# Reviewing a nanobody against an IclR-type helix-turn-helix protein

The starting design is a 122-residue nanobody modelled against an HTH iclR-type domain-containing protein from Alphaproteobacteria.

Target sequence: MRDILRSVLLSTARSGRTLTYAELAKQLALQPPHTIHRAGLLLEDLMRDQEAKAEPQLASFVVSRARAGLPTPGFFMLMRELGLYDGPDMGTEARELVEDERARCAQWI

Starting nanobody: EVQLVESGGGVVQPGGSLRLSCAASGFTISEYDMYWYRQAAGIERELIASILSDGSTKYADSVKGRFTISRDNSENTMYLQMNSLRAEDTGLYYCVKEDSDEDFFRPPIDVWGQGTLVTVSS

The predicted pose of the binder on its target:
Amino acid sequence: MRDILRSVLLSTARSGRTLTYAELAKQLALQPPHTIHRAGLLLEDLMRDQEAKAEPQLASFVVSRARAGLPTPGFFMLMRELGLYDGPDMGTEARELVEDERARCAQWI
Amino acid sequence: EVQLVESGGGVVQPGGSLRLSCAASGFTISEYDMYWYRQAAGIERELIASILSDGSTKYADSVKGRFTISRDNSENTMYLQMNSLRAEDTGLYYCVKEDSDEDFFRPPIDVWGQGTLVTVSS
């Protein structure tokens, strides 16, 4: 499961594109119900694993359709919990965090 | 206000057919994953059919080939066509709107209808 998630996100990062949470859930072939929520849980697990390994956050490539290309508030909440960010979950600072993290991923892969 | 109202339940003989309806209000049904669950007495609720926002459908093995989920977006209504009914299909049938919240830090809070009773008996 984690390996499939990493593979999907690595492919996304290499293409220079992003995925919505719904698109991620579909690519992971999650079965109803609550496929979006369960995709979010898998992203949380991956984020903790990547932090523990000092890797950049592939979850930065997954975005909320309702947030103009930003991840959900939960992404920012977890980044703060992990000590990787201390700012808000929207606005210029949030965009810069996400763009910087995507750039780190591009250099790392 | 989000509401789901099921109808179409009733008493039917084995081998018979019923069509359940779920009239939705307060949201656009095609924007969400929608489900039918059923509950027989003394048993946990069973997810039996799903229609996803992209139109794809999924079924539990117990109903596959006999039940068909569909929707009419112009009427904002979901349906369950139930054919070749069996005694084990007896139960309360619920229409459910999935919580599409993308955040992982809280449990999903789905919206459920009141249920419509289906009784399959001779």
């Amino acid at each position: 499961m984690r390996d499939i998630l990493r593979s999907v996100l690595l492919s996304t990062a290499r293409s220079g594109r992003t995925l919505t949470y719904a698109e991620l859930a579909k690519q992971l072939a999650l079965q109803p119900p609550h496929t979006i929520h369960r995709a979010g849980l898998l992203l949380e697990d991956l984020m903790r694993d990547q932090e523990a390994k000092a890797e950049p956050q592939l979850a930065s490539f997954v975005v909320s359709r309702a947030r103009a290309g930003l991840p959900t508030p939960g992404f920012f909440m977890l980044m703060r919990e992990l000590g990787l960010y201390d700012g808000p979950d929207m606005g210029t600072e949030a965009r810069e965090l996400v763009e910087d993290e995507r750039a780190r991923c591009a250099q790392w892969i | 206000e989000v509401q789901l109202v099921e109808s179409g339940g009733g008493v039917v003989q084995p081998g018979g057919s019923l069509r359940l309806s779920c009239a939705a209000s307060g949201f656009t049904i095609s924007e969400y994953d929608m489900y039918w669950y059923r509950q027989a007495a003394g048993i946990e609720r069973e997810l039996i059919a799903s229609i996803l926002s992209d139109g794809s459908t999924k079924y539990a093995d117990s109903v596959k080939g006999r039940f068909t989920i569909s929707r009419d977006n112009s009427e904002n209504t979901m349906y369950l066509q139930m054919n070749s009914l069996r005694a084990e299909d007896t139960g309360l049938y619920y229409c459910v709107k999935e919580d599409s919240d993308e955040d992982f830090f809280r449990p999903p809070i789905d919206v459920w209808g009141q249920g419509t009773l289906v009784t399959v008996s001779s």

Numbering is sequential along each chain and follows no antibody scheme. The nanobody's Tyr35, Leu47, Ser50 and Lys58 gather around a target loop carrying Pro32 and Pro33, while its Asp54 forms a salt bridge with target Lys26. CDR3 covers target His34 and extends across helical surfaces to Gly74 and Met77.

All structures here are predicted, and every effect on binding is a computed judgment rather than a measurement. Each design is compared with the template from which it is made, the best design so far.

## E98Y

With E98Y in CDR3, predicted affinity is much lower. Glu98 rests against target His34 and hydrogen-bonds to its backbone, whereas the tyrosine design cannot be placed reliably. A bulky ring probably fits poorly where the carboxylate sits.

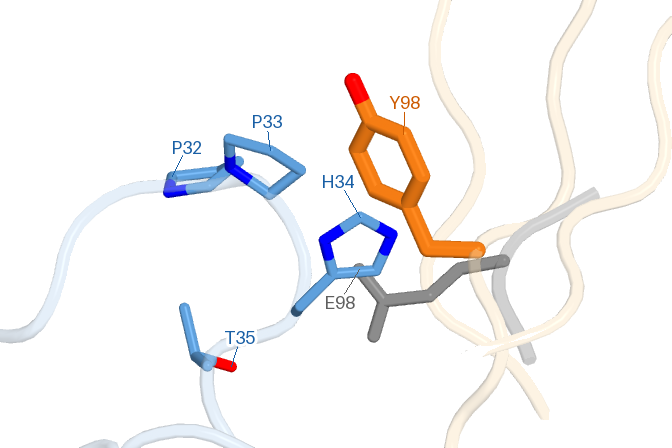
E98Y beside target Pro33, His34 and Thr35, with the old side chain gray, the new one orange and target residues blue. Each close-up shows one of several predicted models, with close polar atoms joined by dashes; the text counts only contacts that most of the models share.

## E98L and E102K

Pairing E98L with E102K is computed to be strongly unfavorable. In the template, Glu98 holds target His34, while Glu102 lies against target Tyr21 and Ile36 and hydrogen-bonds to Ser64. The new complex is too uncertain to interpret, and losing either CDR3 carboxylate could be responsible.

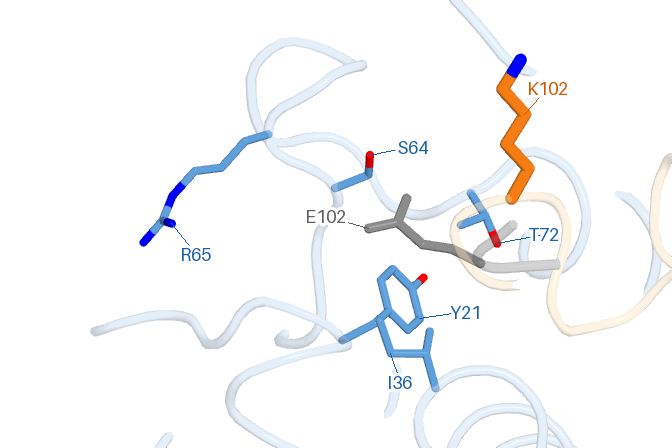
E102K near target Tyr21, Ile36 and Ser64.

## P108Y

P108Y in CDR3 lowers predicted affinity. Tyrosine meets target His34 and His37 just as proline does, but nanobody Lys58 loses its hydrogen bond to target Gln31. Proline's constraint on the loop may matter more than added surface.

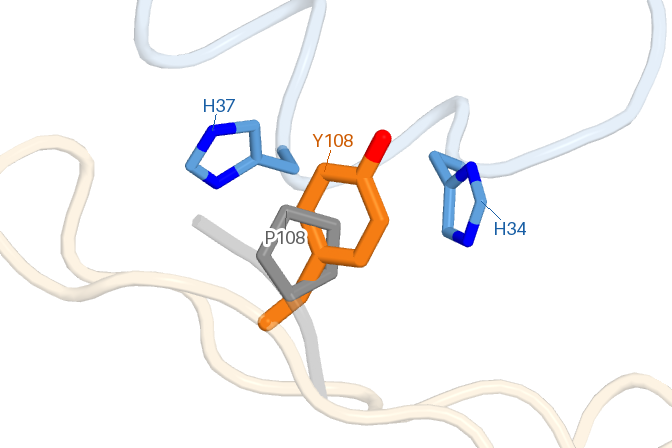
P108Y with target His34 and His37.

## P107L and P108T

Together, P107L and P108T are computed to be unfavorable. Pro107 only grazes target His37, while Pro108 sits against His34 and His37. No dependable binding arrangement emerges without them, perhaps because CDR3 becomes more flexible.

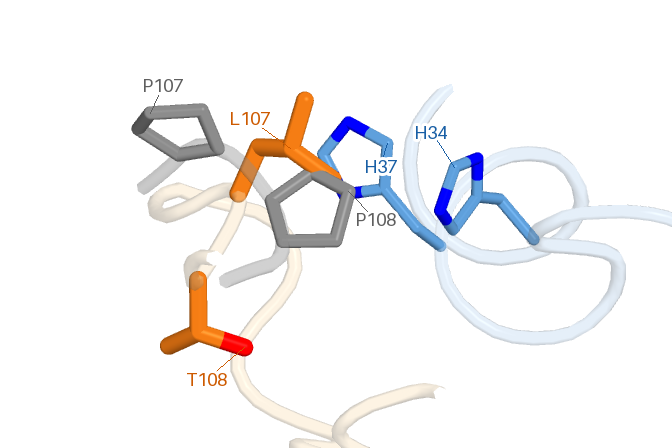
P107L and P108T near target His34 and His37.

## R106H and P107Y

The design carrying R106H and P107Y has lower predicted affinity. Both CDR3 positions merely brush target His37 before and after, so the contacts do not explain the decline.

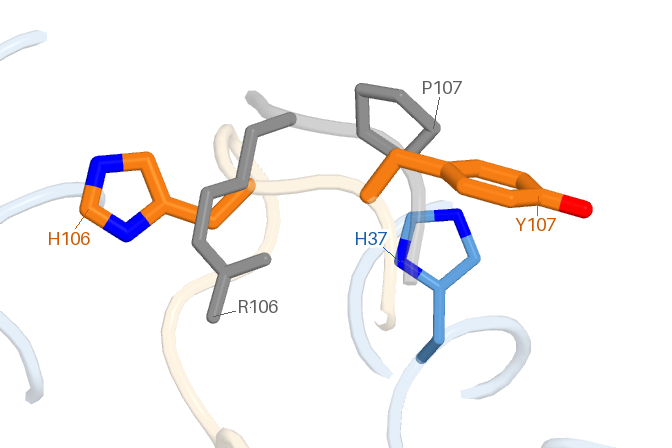
R106H and P107Y beside target His37.

## K58Y and S100N

With K58Y and S100N, predicted affinity is much higher, and both mutations enter the template. In CDR2, Tyr58 gives up lysine's hydrogen bond to target Gln31 and lies against Gln31 and Pro32. In CDR3, Asn100 packs against target Ile36, which serine hardly reaches.

Hydrogen bonds also appear from nanobody Tyr35 to the target's His34 backbone and from nanobody Ser56 to target Lys26. Aromatic rings often pair well with proline, which may explain part of the gain, but neither mutation is tested alone.

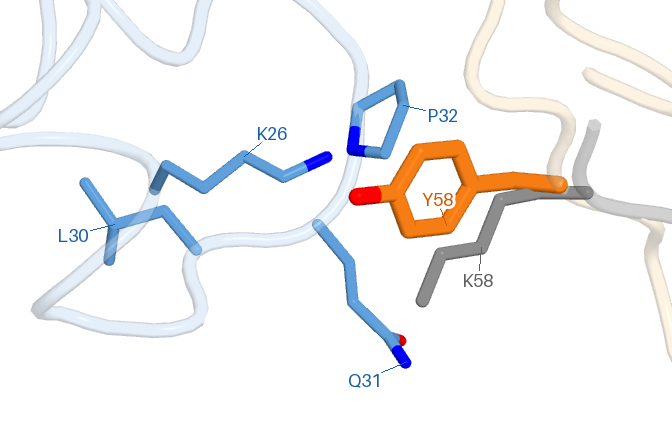
K58Y with target Lys26, Gln31 and Pro32.

## F104I

F104I is computed to be unfavorable. Phe104 in CDR3 spans target Gly40, Glu44, Gly74 and Leu78. Isoleucine keeps the glycines and reaches target Tyr21 but leaves Glu44 and Leu78, and nanobody Asp103 loses its hydrogen bond to the Gly74 backbone. A broad ring plausibly covers these glycine-bearing helix faces better than a branched chain.

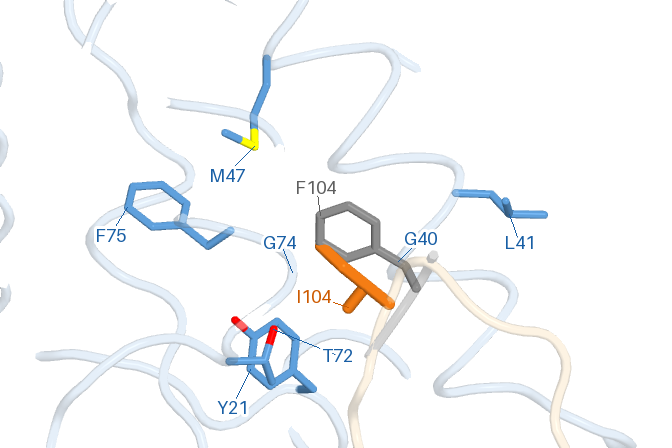
F104I among target Tyr21, Gly40 and Gly74.

## D33S and Y58W

Predicted affinity falls with D33S and Y58W. The CDR1 mutation removes a marginal contact with target Thr35, while Trp58 stays on target Pro32 and hydrogen-bonds to Gln31. Elsewhere, nanobody Ser56, Asn100 and the Arg106 backbone lose contacts with target Lys26, Ile36 and His37, respectively. Either mutation could be shifting how the nanobody sits.

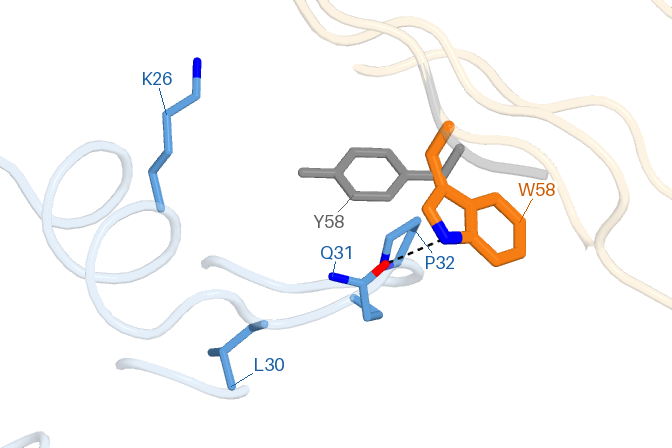
Y58W with target Lys26, Gln31 and Pro32.

## I29F

I29F in CDR1 gives lower predicted affinity. Neither side chain touches the target consistently, yet nanobody Ser56 loses its bond to target Lys26, and Asn100 comes away from target Ile36. The effect is presumably indirect, perhaps through loop packing.

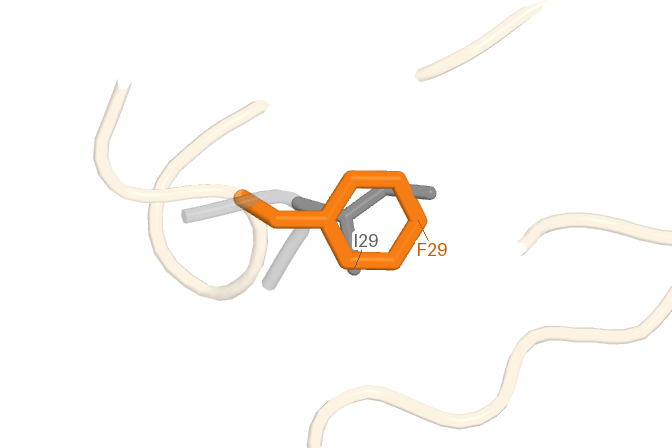
I29F, with no target residue close enough to draw.

## S50L and Y58F

The CDR2 pair S50L and Y58F is computed to be strongly unfavorable. Both new side chains still touch target Pro32, now joined by nanobody Leu52, but Phe58 lacks tyrosine's contact with target Gln31. Nanobody Leu47 leaves Pro32, and the hydrogen bonds from nanobody Tyr35 and Ser56 disappear. Crowding by Leu50, the missing hydroxyl, or both may be to blame.

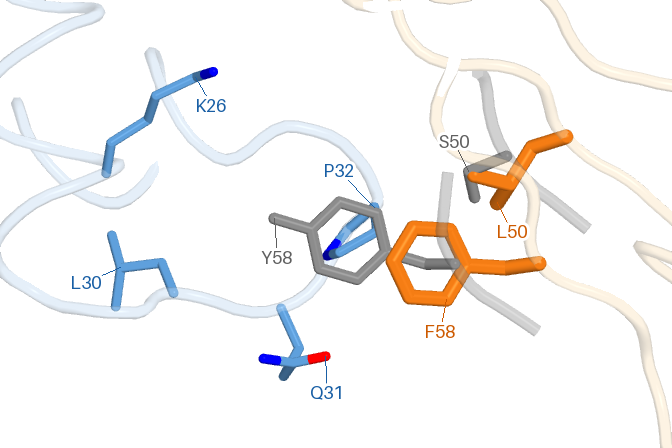
S50L and Y58F around target Gln31 and Pro32.

## E102L and F104L

Combining E102L and F104L sharply lowers predicted affinity. Leu102 remains against target Tyr21 and Ile36, but its side chain cannot hydrogen-bond to Ser64. Leu104 keeps only target Gly40 and Gly74, and nanobody Asp103 again loses its bond to Gly74. Hydrophobicity alone seems insufficient, although the two effects cannot be separated.

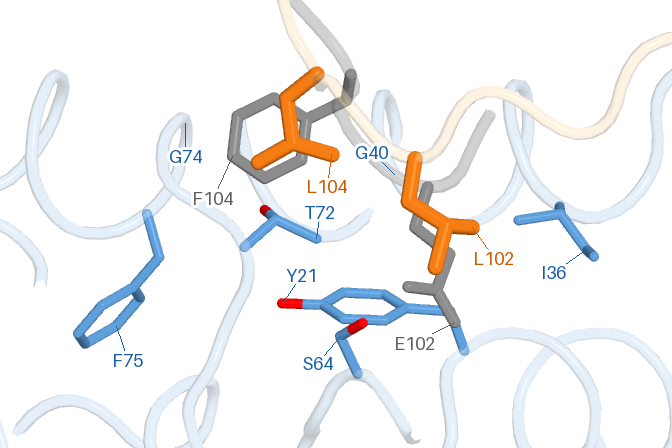
E102L and F104L near target Tyr21, Gly40, Ser64 and Gly74.

## F105G

For F105G in CDR3, predicted affinity is lower. Phenylalanine covers target Gly74, Met77 and Leu78, whereas glycine only skims the first two. Nanobody Phe104 gains a contact with target Phe75, apparently too little to replace the lost nonpolar surface.

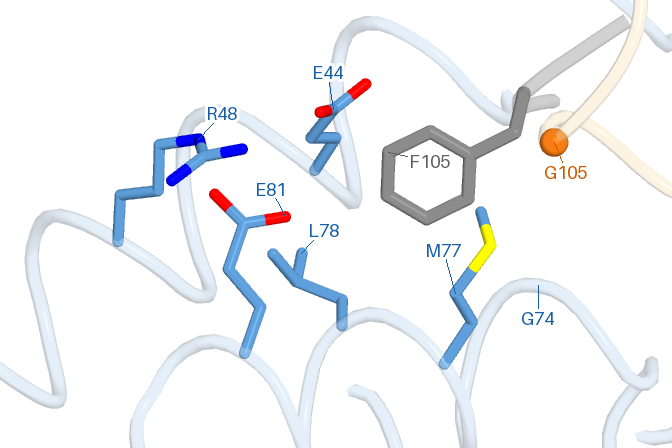
F105G beside target Gly74, Met77 and Leu78.

## N100R

N100R is computed to be unfavorable. Arginine preserves asparagine's packing against target Ile36, but nanobody Asp103 no longer bonds to the target's Gly74 backbone. The long, charged side chain may disturb the rest of CDR3.

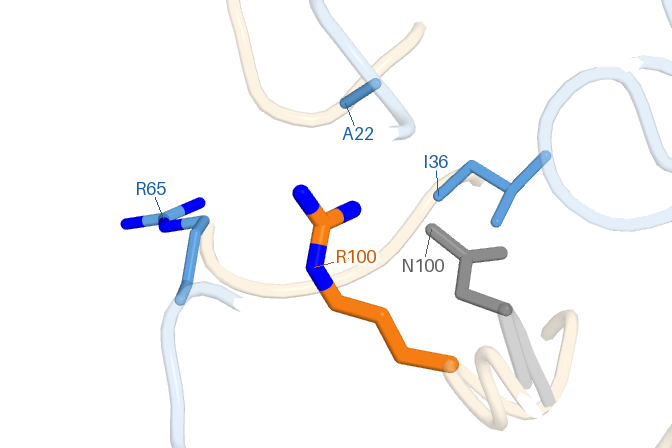
N100R near target Ala22, Ile36 and Arg65.

## S53F and D101Y

S53F and D101Y together raise predicted affinity, and both join the template. Ser53 in CDR2 has no lasting contact, whereas phenylalanine reaches target Ala22 and Arg65. In CDR3, Asp101 brushes target Ile36, and tyrosine lightly touches both Ile36 and His37. Nanobody Asp103 adds packing against target Thr72 and a hydrogen bond from its own backbone to His37. The surface covered by Phe53 is a plausible contributor, but Tyr101 may also help seat CDR3.

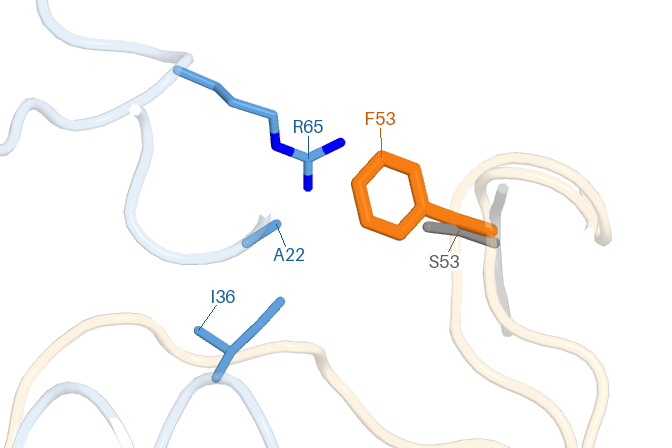
S53F near target Ala22, Ile36 and Arg65.

## E98D

E98D is computed to be favorable and is carried into the template. Like glutamate, aspartate lies against target His34 and hydrogen-bonds to its backbone, so the contacts alone do not explain the gain. A shorter acid may make the same bond while sacrificing less flexibility. A preference for a compact carboxylate would also fit the tyrosine and leucine designs.

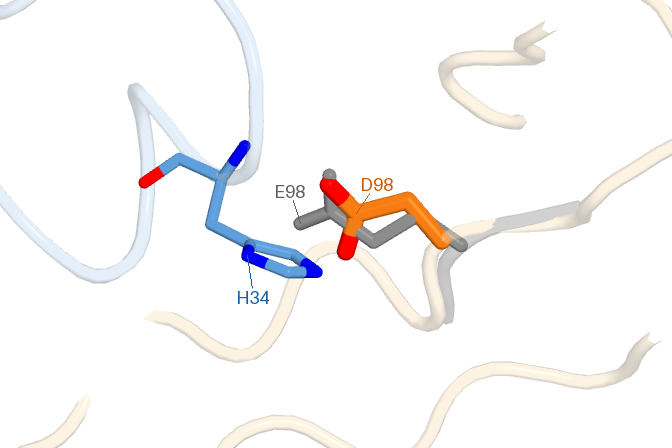
E98D beside target His34.

## D103S

With D103S in CDR3, predicted affinity is lower. Serine retains the backbone hydrogen bond to target His37 but loses aspartate's bonds to target Thr72 and the Gly74 backbone. Nanobody Tyr101 stops packing against His37, while Phe104 gains contact with target Gly40. A carboxylate probably suits this spot because backbone amides near the start of a helix are free to donate hydrogen bonds.

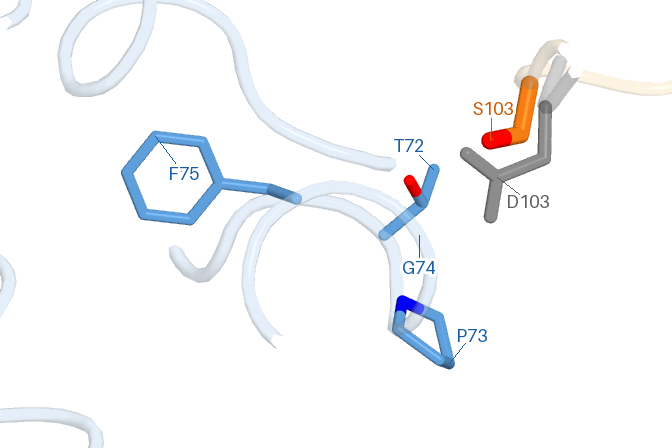
D103S with target Thr72, Pro73 and Gly74.

## The resulting design: S53F, K58Y, E98D, S100N and D101Y

The best design carries these five mutations. Its predicted affinity is much higher than that of the starting nanobody, and its interface is modelled with confidence.

Final nanobody: EVQLVESGGGVVQPGGSLRLSCAASGFTISEYDMYWYRQAAGIERELIASILFDGSTYYADSVKGRFTISRDNSENTMYLQMNSLRAEDTGLYYCVKDDNYEDFFRPPIDVWGQGTLVTVSS

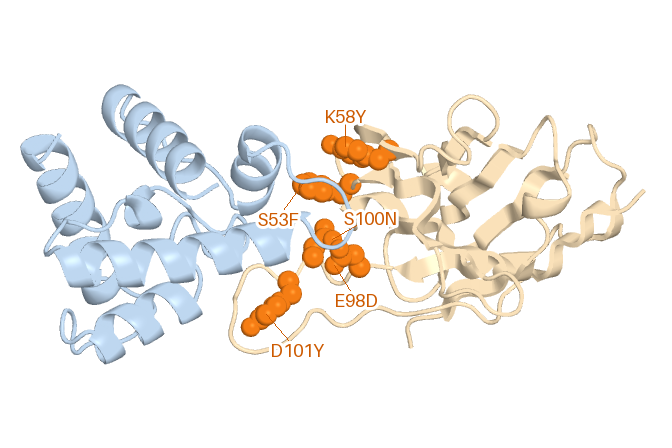
The whole final complex, with the target pale blue, the nanobody pale orange and side chains that differ from the start as orange spheres.

## What this target wants from a binder

Around the target's Gln31 to Pro33 loop, the predictions favor nanobody Tyr35, Leu47 and Tyr58 alongside a small Ser50, with Asp54 and Ser56 engaging target Lys26. At target His34, they favor a short acid at nanobody position 98, accompanied by Pro108 and Asp110. Nanobody Phe53, Asn100 and Tyr101 cover target Ala22, Ile36 and His37 in the final model, though these residues, like Tyr58, arrive only in paired mutations.

Farther along CDR3, the favored pattern is two acids followed by two rings. Glu102 bonds to target Ser64, Asp103 bonds to target Thr72 and Gly74, and Phe104 and Phe105 cover the helical surface around Gly74.

The predictions argue against replacing these acids with uncharged or basic residues, shrinking either ring, or exchanging the CDR3 prolines. They also disfavor Phe29, Arg100 and the designs containing Leu50 with Phe58 or Ser33 with Trp58. Extra bulk appears most useful where it reaches uncovered target surface and leaves the surrounding hydrogen bonds intact.